# A nanobody against Bacteroidota DNA topoisomerase IV

This site posed a mixed chemical problem. Its strands presented aromatic rings and methionines, while its loops offered an acidic, hydroxyl-rich stretch and a proline-rich one. A binder had to cover greasy surface while satisfying the polar groups beside it. The target was DNA topoisomerase IV from Bacteroidota, possibly a single domain of it, and the binder was a nanobody (VHH). All structures and binding effects described here were computed, and none were measured.

Target sequence: MKQSIKLLIATIIIGIFSSWTNKTTNECHILHKGTFKYGDSETEIIVKIKGKKHTEYHNDKKYVIESKLEWVNDCEYNMTMKKVTIPDFPYGPGDVMNVKIKRVEGKEIYYTSTVKGQSWNGKLIKIG

Starting nanobody: QVQLVESGGGLVQPGGSLRLSCAASGIISRIEIMGWYRQAPGKQRELVARSTRGGSTEYADSVKGRFTISRDNDKSTVYLQMNSLKPEDTAVYYCNIHYLRSELFPPVTSWGQGTQVTVSS

Here is the predicted structure of the unmutated complex.
Amino acid sequence: MKQSIKLLIATIIIGIFSSWTNKTTNECHILHKGTFKYGDSETEIIVKIKGKKHTEYHNDKKYVIESKLEWVNDCEYNMTMKKVTIPDFPYGPGDVMNVKIKRVEGKEIYYTSTVKGQSWNGKLIKIG
Amino acid sequence: QVQLVESGGGLVQPGGSLRLSCAASGIISRIEIMGWYRQAPGKQRELVARSTRGGSTEYADSVKGRFTISRDNDKSTVYLQMNSLKPEDTAVYYCNIHYLRSELFPPVTSWGQGTQVTVSS
Repeated sequence: MKQSIKLLIATIIIGIFSSWTNKTTNECHILHKGTFKYGDSETEIIVKIKGKKHTEYHNDKKYVIESKLEWVNDCEYNMTMKKVTIPDFPYGPGDVMNVKIKRVEGKEIYYTSTVKGQSWNGKLIKIG
Repeated sequence: QVQLVESGGGLVQPGGSLRLSCAASGIISRIEIMGWYRQAPGKQRELVARSTRGGSTEYADSVKGRFTISRDNDKSTVYLQMNSLKPEDTAVYYCNIHYLRSELFPPVTSWGQGTQVTVSS
């Protein structure tokens, strides 16, 4: 009787935690792989995420930002810039950006990025 | 780099009109704010008018009802229509933009070289 009650309590607690974790993880996984564009860009900028690689293409692939991507949790990653070919870009190899997903609405991913103590809010749209 | 090309300044009599323009070009993802500032000799640079991408506008109190800011987003160009000009409007007028080069990063600011507006009889 005492041992059966302890097992029931432990099972309930585990189930509650699993439910919370699964719900949050499912929404953010949209950003873990694929092809994206920025929601309000006046020029076509393409973002590709595959494995630990984050690549941002500008001006029909004329310029690139390549970064190593490390997920902190399902909704947050750090990216370390490895290559930047945009002229006079104020960030370059070794700089680290943190990105937190704030919400997901269909194919739209709202995020906060932080680099060198400055934060910026934006939107990505999954297109493939 | 971003380039700002300003035009439309000059000499005008009190009560006259001028239209300033400023065209932006370069590696730009999105322009958030376009605007005009002015600086008279011996004074600090002050906001004249600015327009957000969404169409919100802000004017200095001294120019409300006389000046109108507008944007042509297709040409990345901002205009300042200046009517009923007064001698106290005499200044160097500067174009200013806040823009994104990559939308993961904070906006950056760029300034024009300035165009002289002189209002005298």

Residues are numbered sequentially along each chain, without an antibody numbering scheme. Each step made one mutation in the baseline, the best design up to that point.

## CDR1 and the CDR3 contact with target Trp120

Step 1 was I28Q in CDR1, where Ile28 had hydrogen-bonded through its backbone to target Thr43. The variant was predicted to bind far worse and had no reliable pose. Glutamine could have made the same backbone bond, so that contact did not explain the loss.

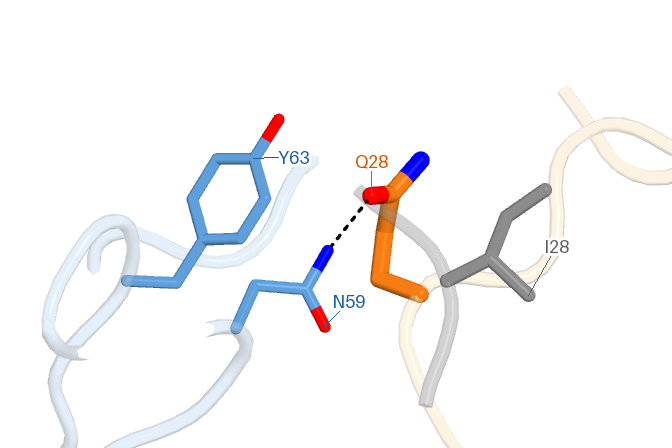
I28Q near target Asn59 and Tyr63, with the old side chain in gray, the new one in orange and target residues in blue. In every panel, a dashed line is a polar contact in that particular model; some don't hold up in repeat predictions, and the text doesn't count them.

Next door, binder Ser29 hydrogen-bonded to target Ser41 and paired backbones with Glu42. Step 2, S29G, scored far below the baseline, and the complex could not be modelled with confidence. Glycine removed the hydroxyl and may also have loosened the loop.

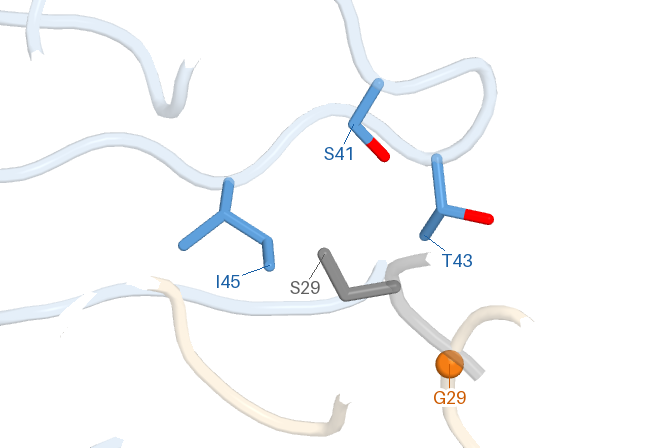
S29G beside target Ser41, Thr43 and Ile45.

In step 3, P107F replaced a CDR3 proline that rested against target Trp120. Predicted binding was much weaker, with no trustworthy placement. The proline probably helped shape the loop in a way that a bulky, freely rotating ring could not.

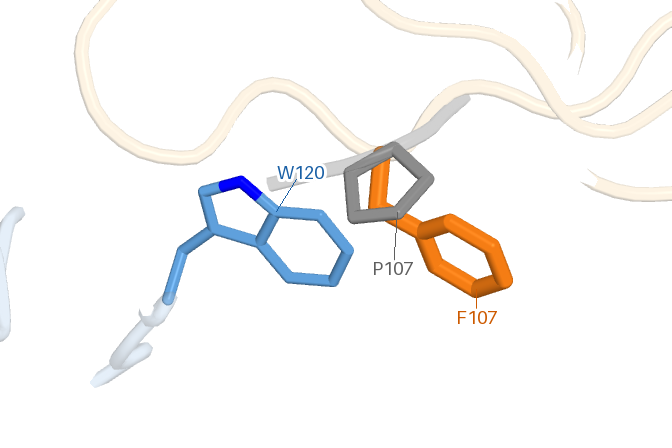
P107F near target Trp120, with the variant overlaid on the earlier design's pose.

Step 4, S29E, changed the serine that bonded to target Ser41 and the Glu42 backbone. It brought a predicted gain and became the baseline. Glu29 hydrogen-bonded to target Ser41, Thr43 and the Glu42 backbone, and lay against Ser41 and Ile45. Binder Ile28 lost its bond to Thr43, but new contacts included binder Arg30 with the target Asp40 backbone and binder Glu32 with target Trp120. The longer polar side chain apparently reached more of this hydroxyl-rich loop.

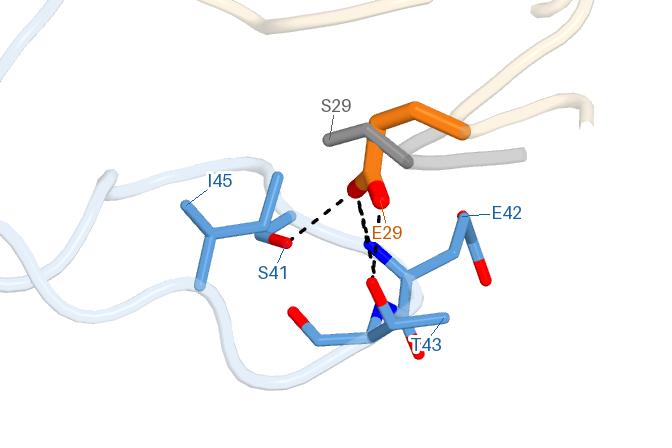
S29E among target Ser41, Glu42, Thr43 and Ile45.

## Polar contacts around the rim

In CDR3, Ser102 hydrogen-bonded to target Glu56 and touched Phe89. Step 5, S102R, was a large predicted loss and gave no dependable pose. Although arginine complemented the charge of Glu56, it was probably too large for the space.

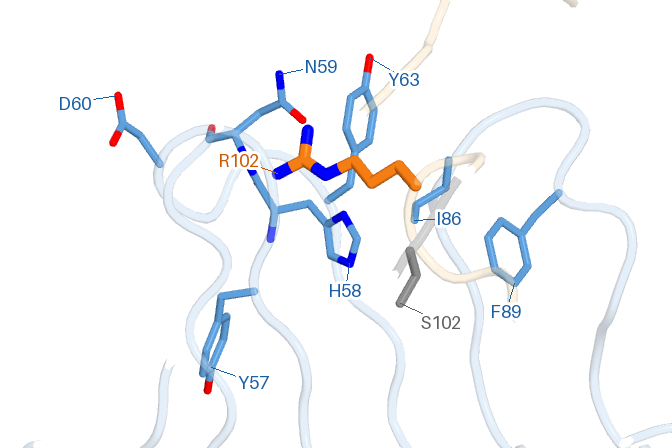
S102R overlaid on the earlier design's pose, near target His58, Tyr63, Ile86 and Phe89.

Step 6, R30N, shortened a CDR1 arginine that bonded to the target Asp40 backbone and lay along Glu42. The variant scored far below the baseline, and its position was uncertain. Asparagine likely lacked the reach and positive charge that suited this acidic loop.

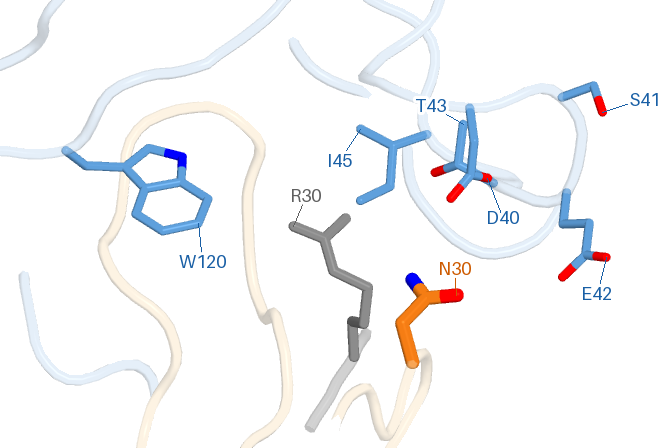
R30N beside target Asp40, Ser41 and Glu42.

For step 7, E29V replaced the binder glutamate that bonded to target Ser41, Thr43 and the Glu42 backbone. It was predicted to bind much worse, with no convincing pose. Valine, like glycine, had no side-chain group to offer those hydroxyls.

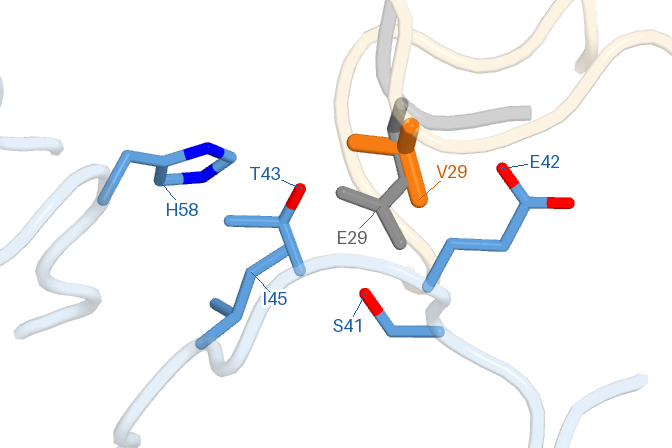
E29V near target Ser41, Glu42, Thr43 and Ile45.

Binder Arg101 in CDR3 bonded to the backbone of target Pro87 and Asp88 and leaned on Phe89. With R101N in step 8, predicted binding was far weaker and no reliable complex emerged. The short amide could presumably neither reach those backbone groups nor cover the ring.

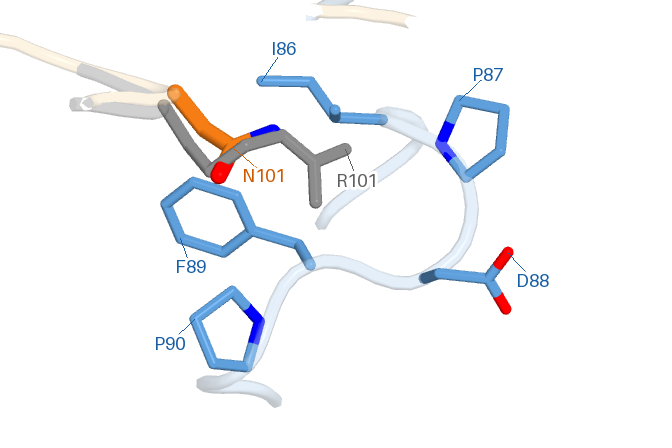
R101N facing target Pro87, Asp88 and Phe89.

Step 9, R53H, altered the CDR2 arginine that formed a salt bridge with target Glu42. The result was a predicted loss, again without a well-defined pose. Histidine, shorter and mostly uncharged, was probably a poor partner for the carboxylate.

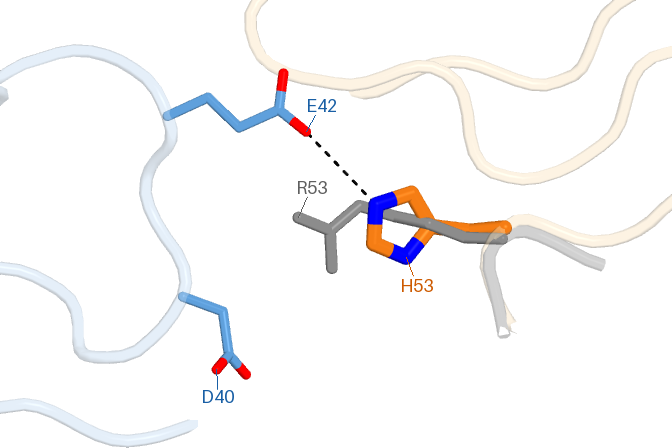
R53H near target Asp40 and Glu42.

Step 10, E29W, put tryptophan where binder Glu29 had bonded to target Ser41 and Thr43 and touched Ile45. It scored far below the baseline and could not be placed confidently. The indole likely crowded the loop and could not accept hydrogen bonds as the carboxylate had.

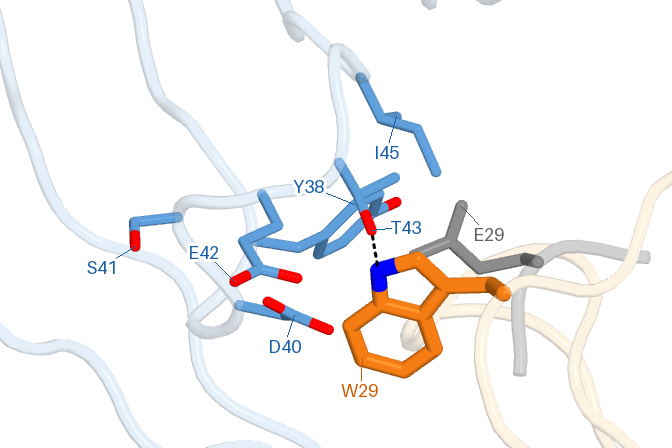
E29W beside target Tyr38, Ser41, Thr43 and Ile45.

## The CDR3 tip on the target's strands

Binder Phe105 sat among target Met81, Phe89, Tyr91 and Met97. Step 11, F105S, left predicted binding about the same, and the baseline was kept. The nanobody shifted, with Ser105 touching target Phe89 and Tyr91 and bonding through its backbone to Trp120. Binder Arg30 gained a salt bridge to target Glu42 and binder Glu103 a bond to target His54, while binder Ile27 left target Tyr63 and Pro87. The new contacts may have offset the missing ring.

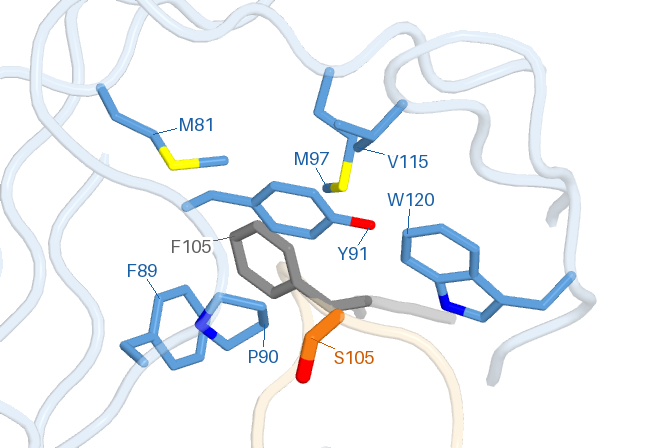
F105S near target Met81, Phe89, Tyr91, Met97 and Trp120.

Step 12 was E103P. Binder Glu103 had touched target Tyr38 and Ser41, bonded to the Ser41 backbone, and used its own backbone to bond to Tyr111 and Trp120. The variant was predicted to bind better and was carried forward. Pro103 gave up Ser41 but kept the Tyr38 contact and the bonds to Tyr111 and Trp120. Proline may have stiffened the loop in a useful shape while removing a negative charge near acidic target residues.

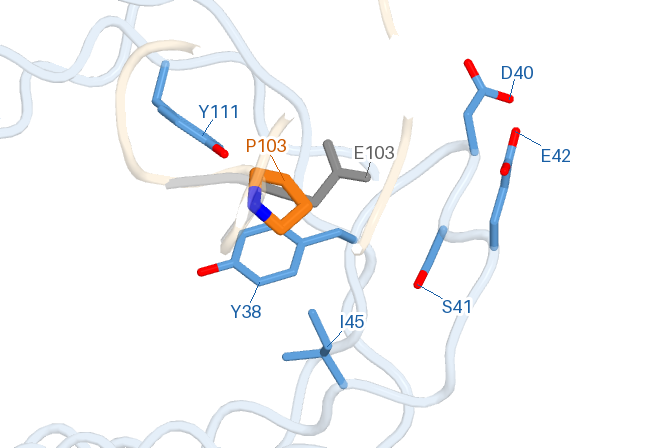
E103P near target Tyr38, Ser41 and Tyr111.

In step 13, L104Y enlarged a binder leucine that nestled against target Tyr38, Met79, Met97 and Tyr111 and bonded through its backbone to Ser113. A large predicted loss followed. Tyr104 hydrogen-bonded to target His54 and Tyr77, but it left Tyr38 and Met97, and the pose moved. Binder Ile27 lost target Tyr63, and binder Glu29 lost target Ser41. The ring seemed to fit only by displacing the rest of the interface.

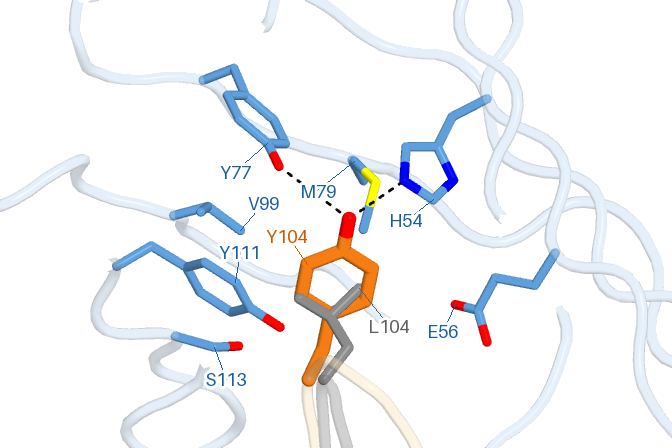
L104Y among target His54, Glu56, Tyr77, Met79 and Tyr111.

Step 14, F105L, changed the binder ring that now contacted target Ile65, Met81, Phe89, Tyr91 and Met97. Predicted binding was much weaker, and no credible pose was found. Branched leucine may have fitted this patch poorly, but size alone was no explanation, since serine had been tolerated in an earlier baseline.

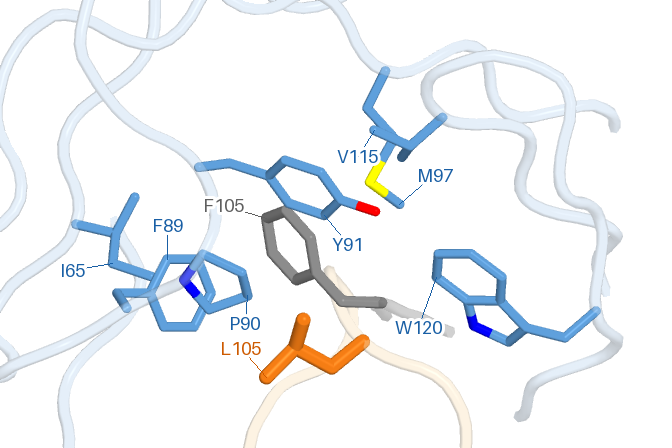
F105L near target Ile65, Phe89, Tyr91 and Met97.

## The target's loops and the aromatic patch beside them

Binder Glu29 was bonding to target Ser41 and Thr43 and to the backbone of Glu42 and Thr43 when step 15 introduced E29F. This variant scored far below the baseline, with no reliable placement. Like glycine, valine and tryptophan, phenylalanine lacked the side-chain oxygen that this loop appeared to need.

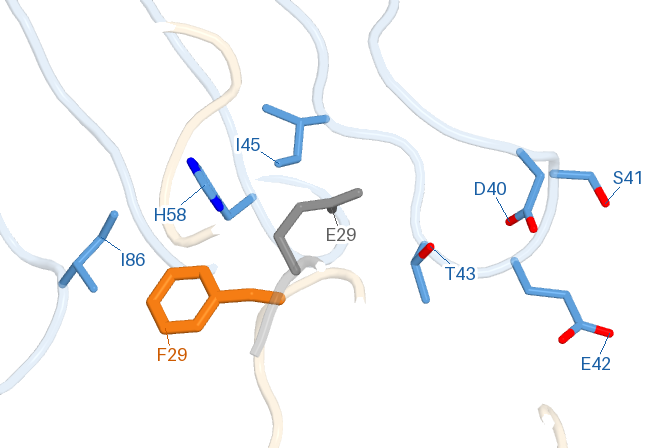
E29F beside target Ser41, Glu42, Thr43 and Ile45.

Step 16, R101I, replaced the binder arginine that bonded to the target Pro87 and Asp88 backbone and lay on Phe89. Predicted binding was stronger, and the variant became the baseline. Ile101 made neither hydrogen bond, but packed against target Ile86 and Phe89. Together with the asparagine result, this suggested that covering nonpolar surface mattered most here.

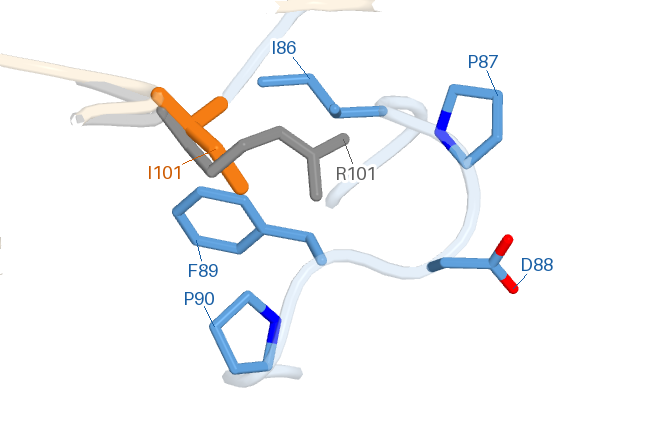
R101I against target Ile86, Pro87, Asp88 and Phe89.

In step 17, S102Q lengthened the binder serine that bonded to target Glu56. It was predicted to bind far worse. Gln102 kept that bond, added one to target Tyr38, and touched His58 and Phe89. However, binder Pro103 lost its backbone bond to target Tyr111, and binder Phe105 lost target Ile65. As with arginine, extra bulk probably disturbed the seating of CDR3.

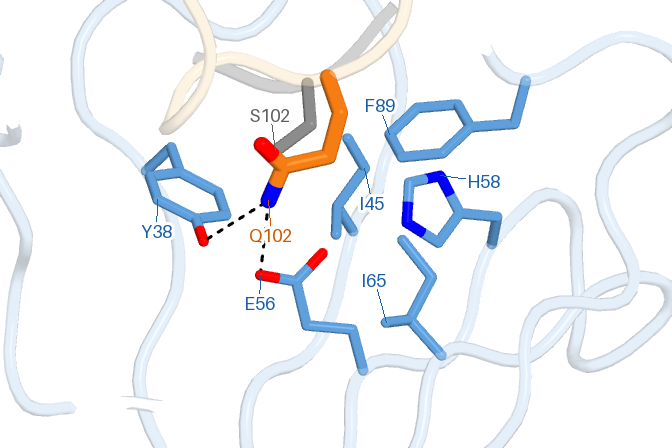
S102Q among target Tyr38, Glu56, His58 and Phe89.

Step 18, F105Y, added a hydroxyl to the binder ring lying against target Ile65, Met81, Phe89, Tyr91 and Met97. It scored about level with the baseline and was not kept. Tyr105 retained those contacts except Ile65, and its hydroxyl found no hydrogen-bond partner on the target.

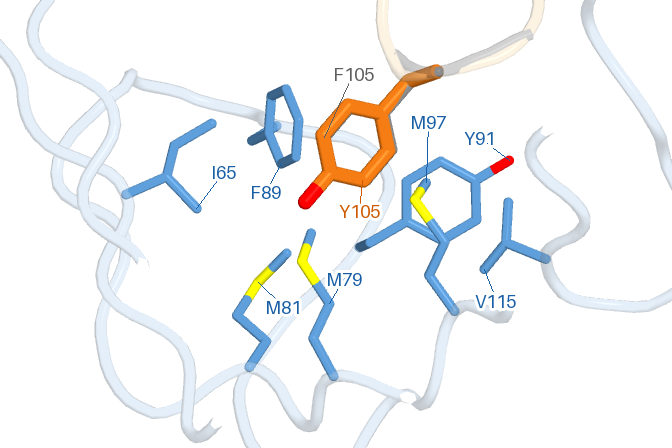
F105Y among target Ile65, Met81, Phe89, Tyr91 and Met97.

## The resulting interface

The best design carried S29E, E103P and R101I. It was predicted to bind far better than the starting nanobody, although its modelled interface was only moderately confident.

Final nanobody: QVQLVESGGGLVQPGGSLRLSCAASGIIERIEIMGWYRQAPGKQRELVARSTRGGSTEYADSVKGRFTISRDNDKSTVYLQMNSLKPEDTAVYYCNIHYLISPLFPPVTSWGQGTQVTVSS

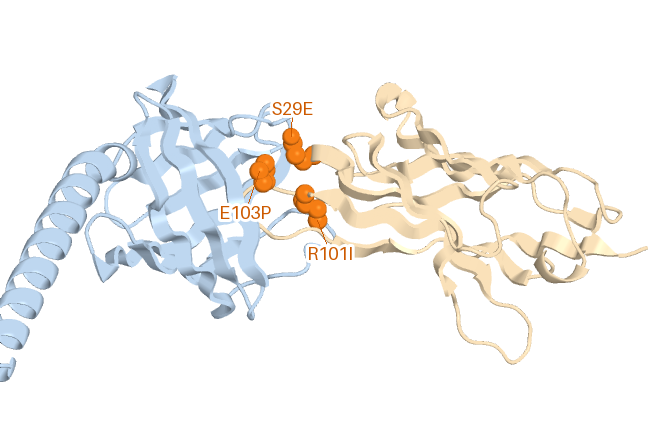
The whole final complex, with the target in pale blue, the binder in pale orange and the changed side chains as orange spheres.

At the target's Asp40–Thr43 loop, the predictions favored polar partners: glutamate at binder position 29 for the Ser41 and Thr43 hydroxyls, and arginines at 30 and 53 beside Glu42. Glycine or hydrophobic residues at 29, and shorter replacements for either arginine, weakened predicted binding.

Across the strands and the Ile86–Tyr91 loop, they favored a closely fitting, largely nonpolar CDR3. That meant isoleucine at 101 against target Ile86 and Phe89, a small serine at 102 for Glu56, proline at 103 on Tyr38, leucine at 104 among the methionines and tyrosines, and proline at 107 on Trp120. Binder position 105 accepted phenylalanine or tyrosine, or serine with a shifted pose, but not leucine. The predictions argued against glutamine at 28, asparagine at 101 and added bulk at 102, 104 or 107, even where a larger side chain made new hydrogen bonds.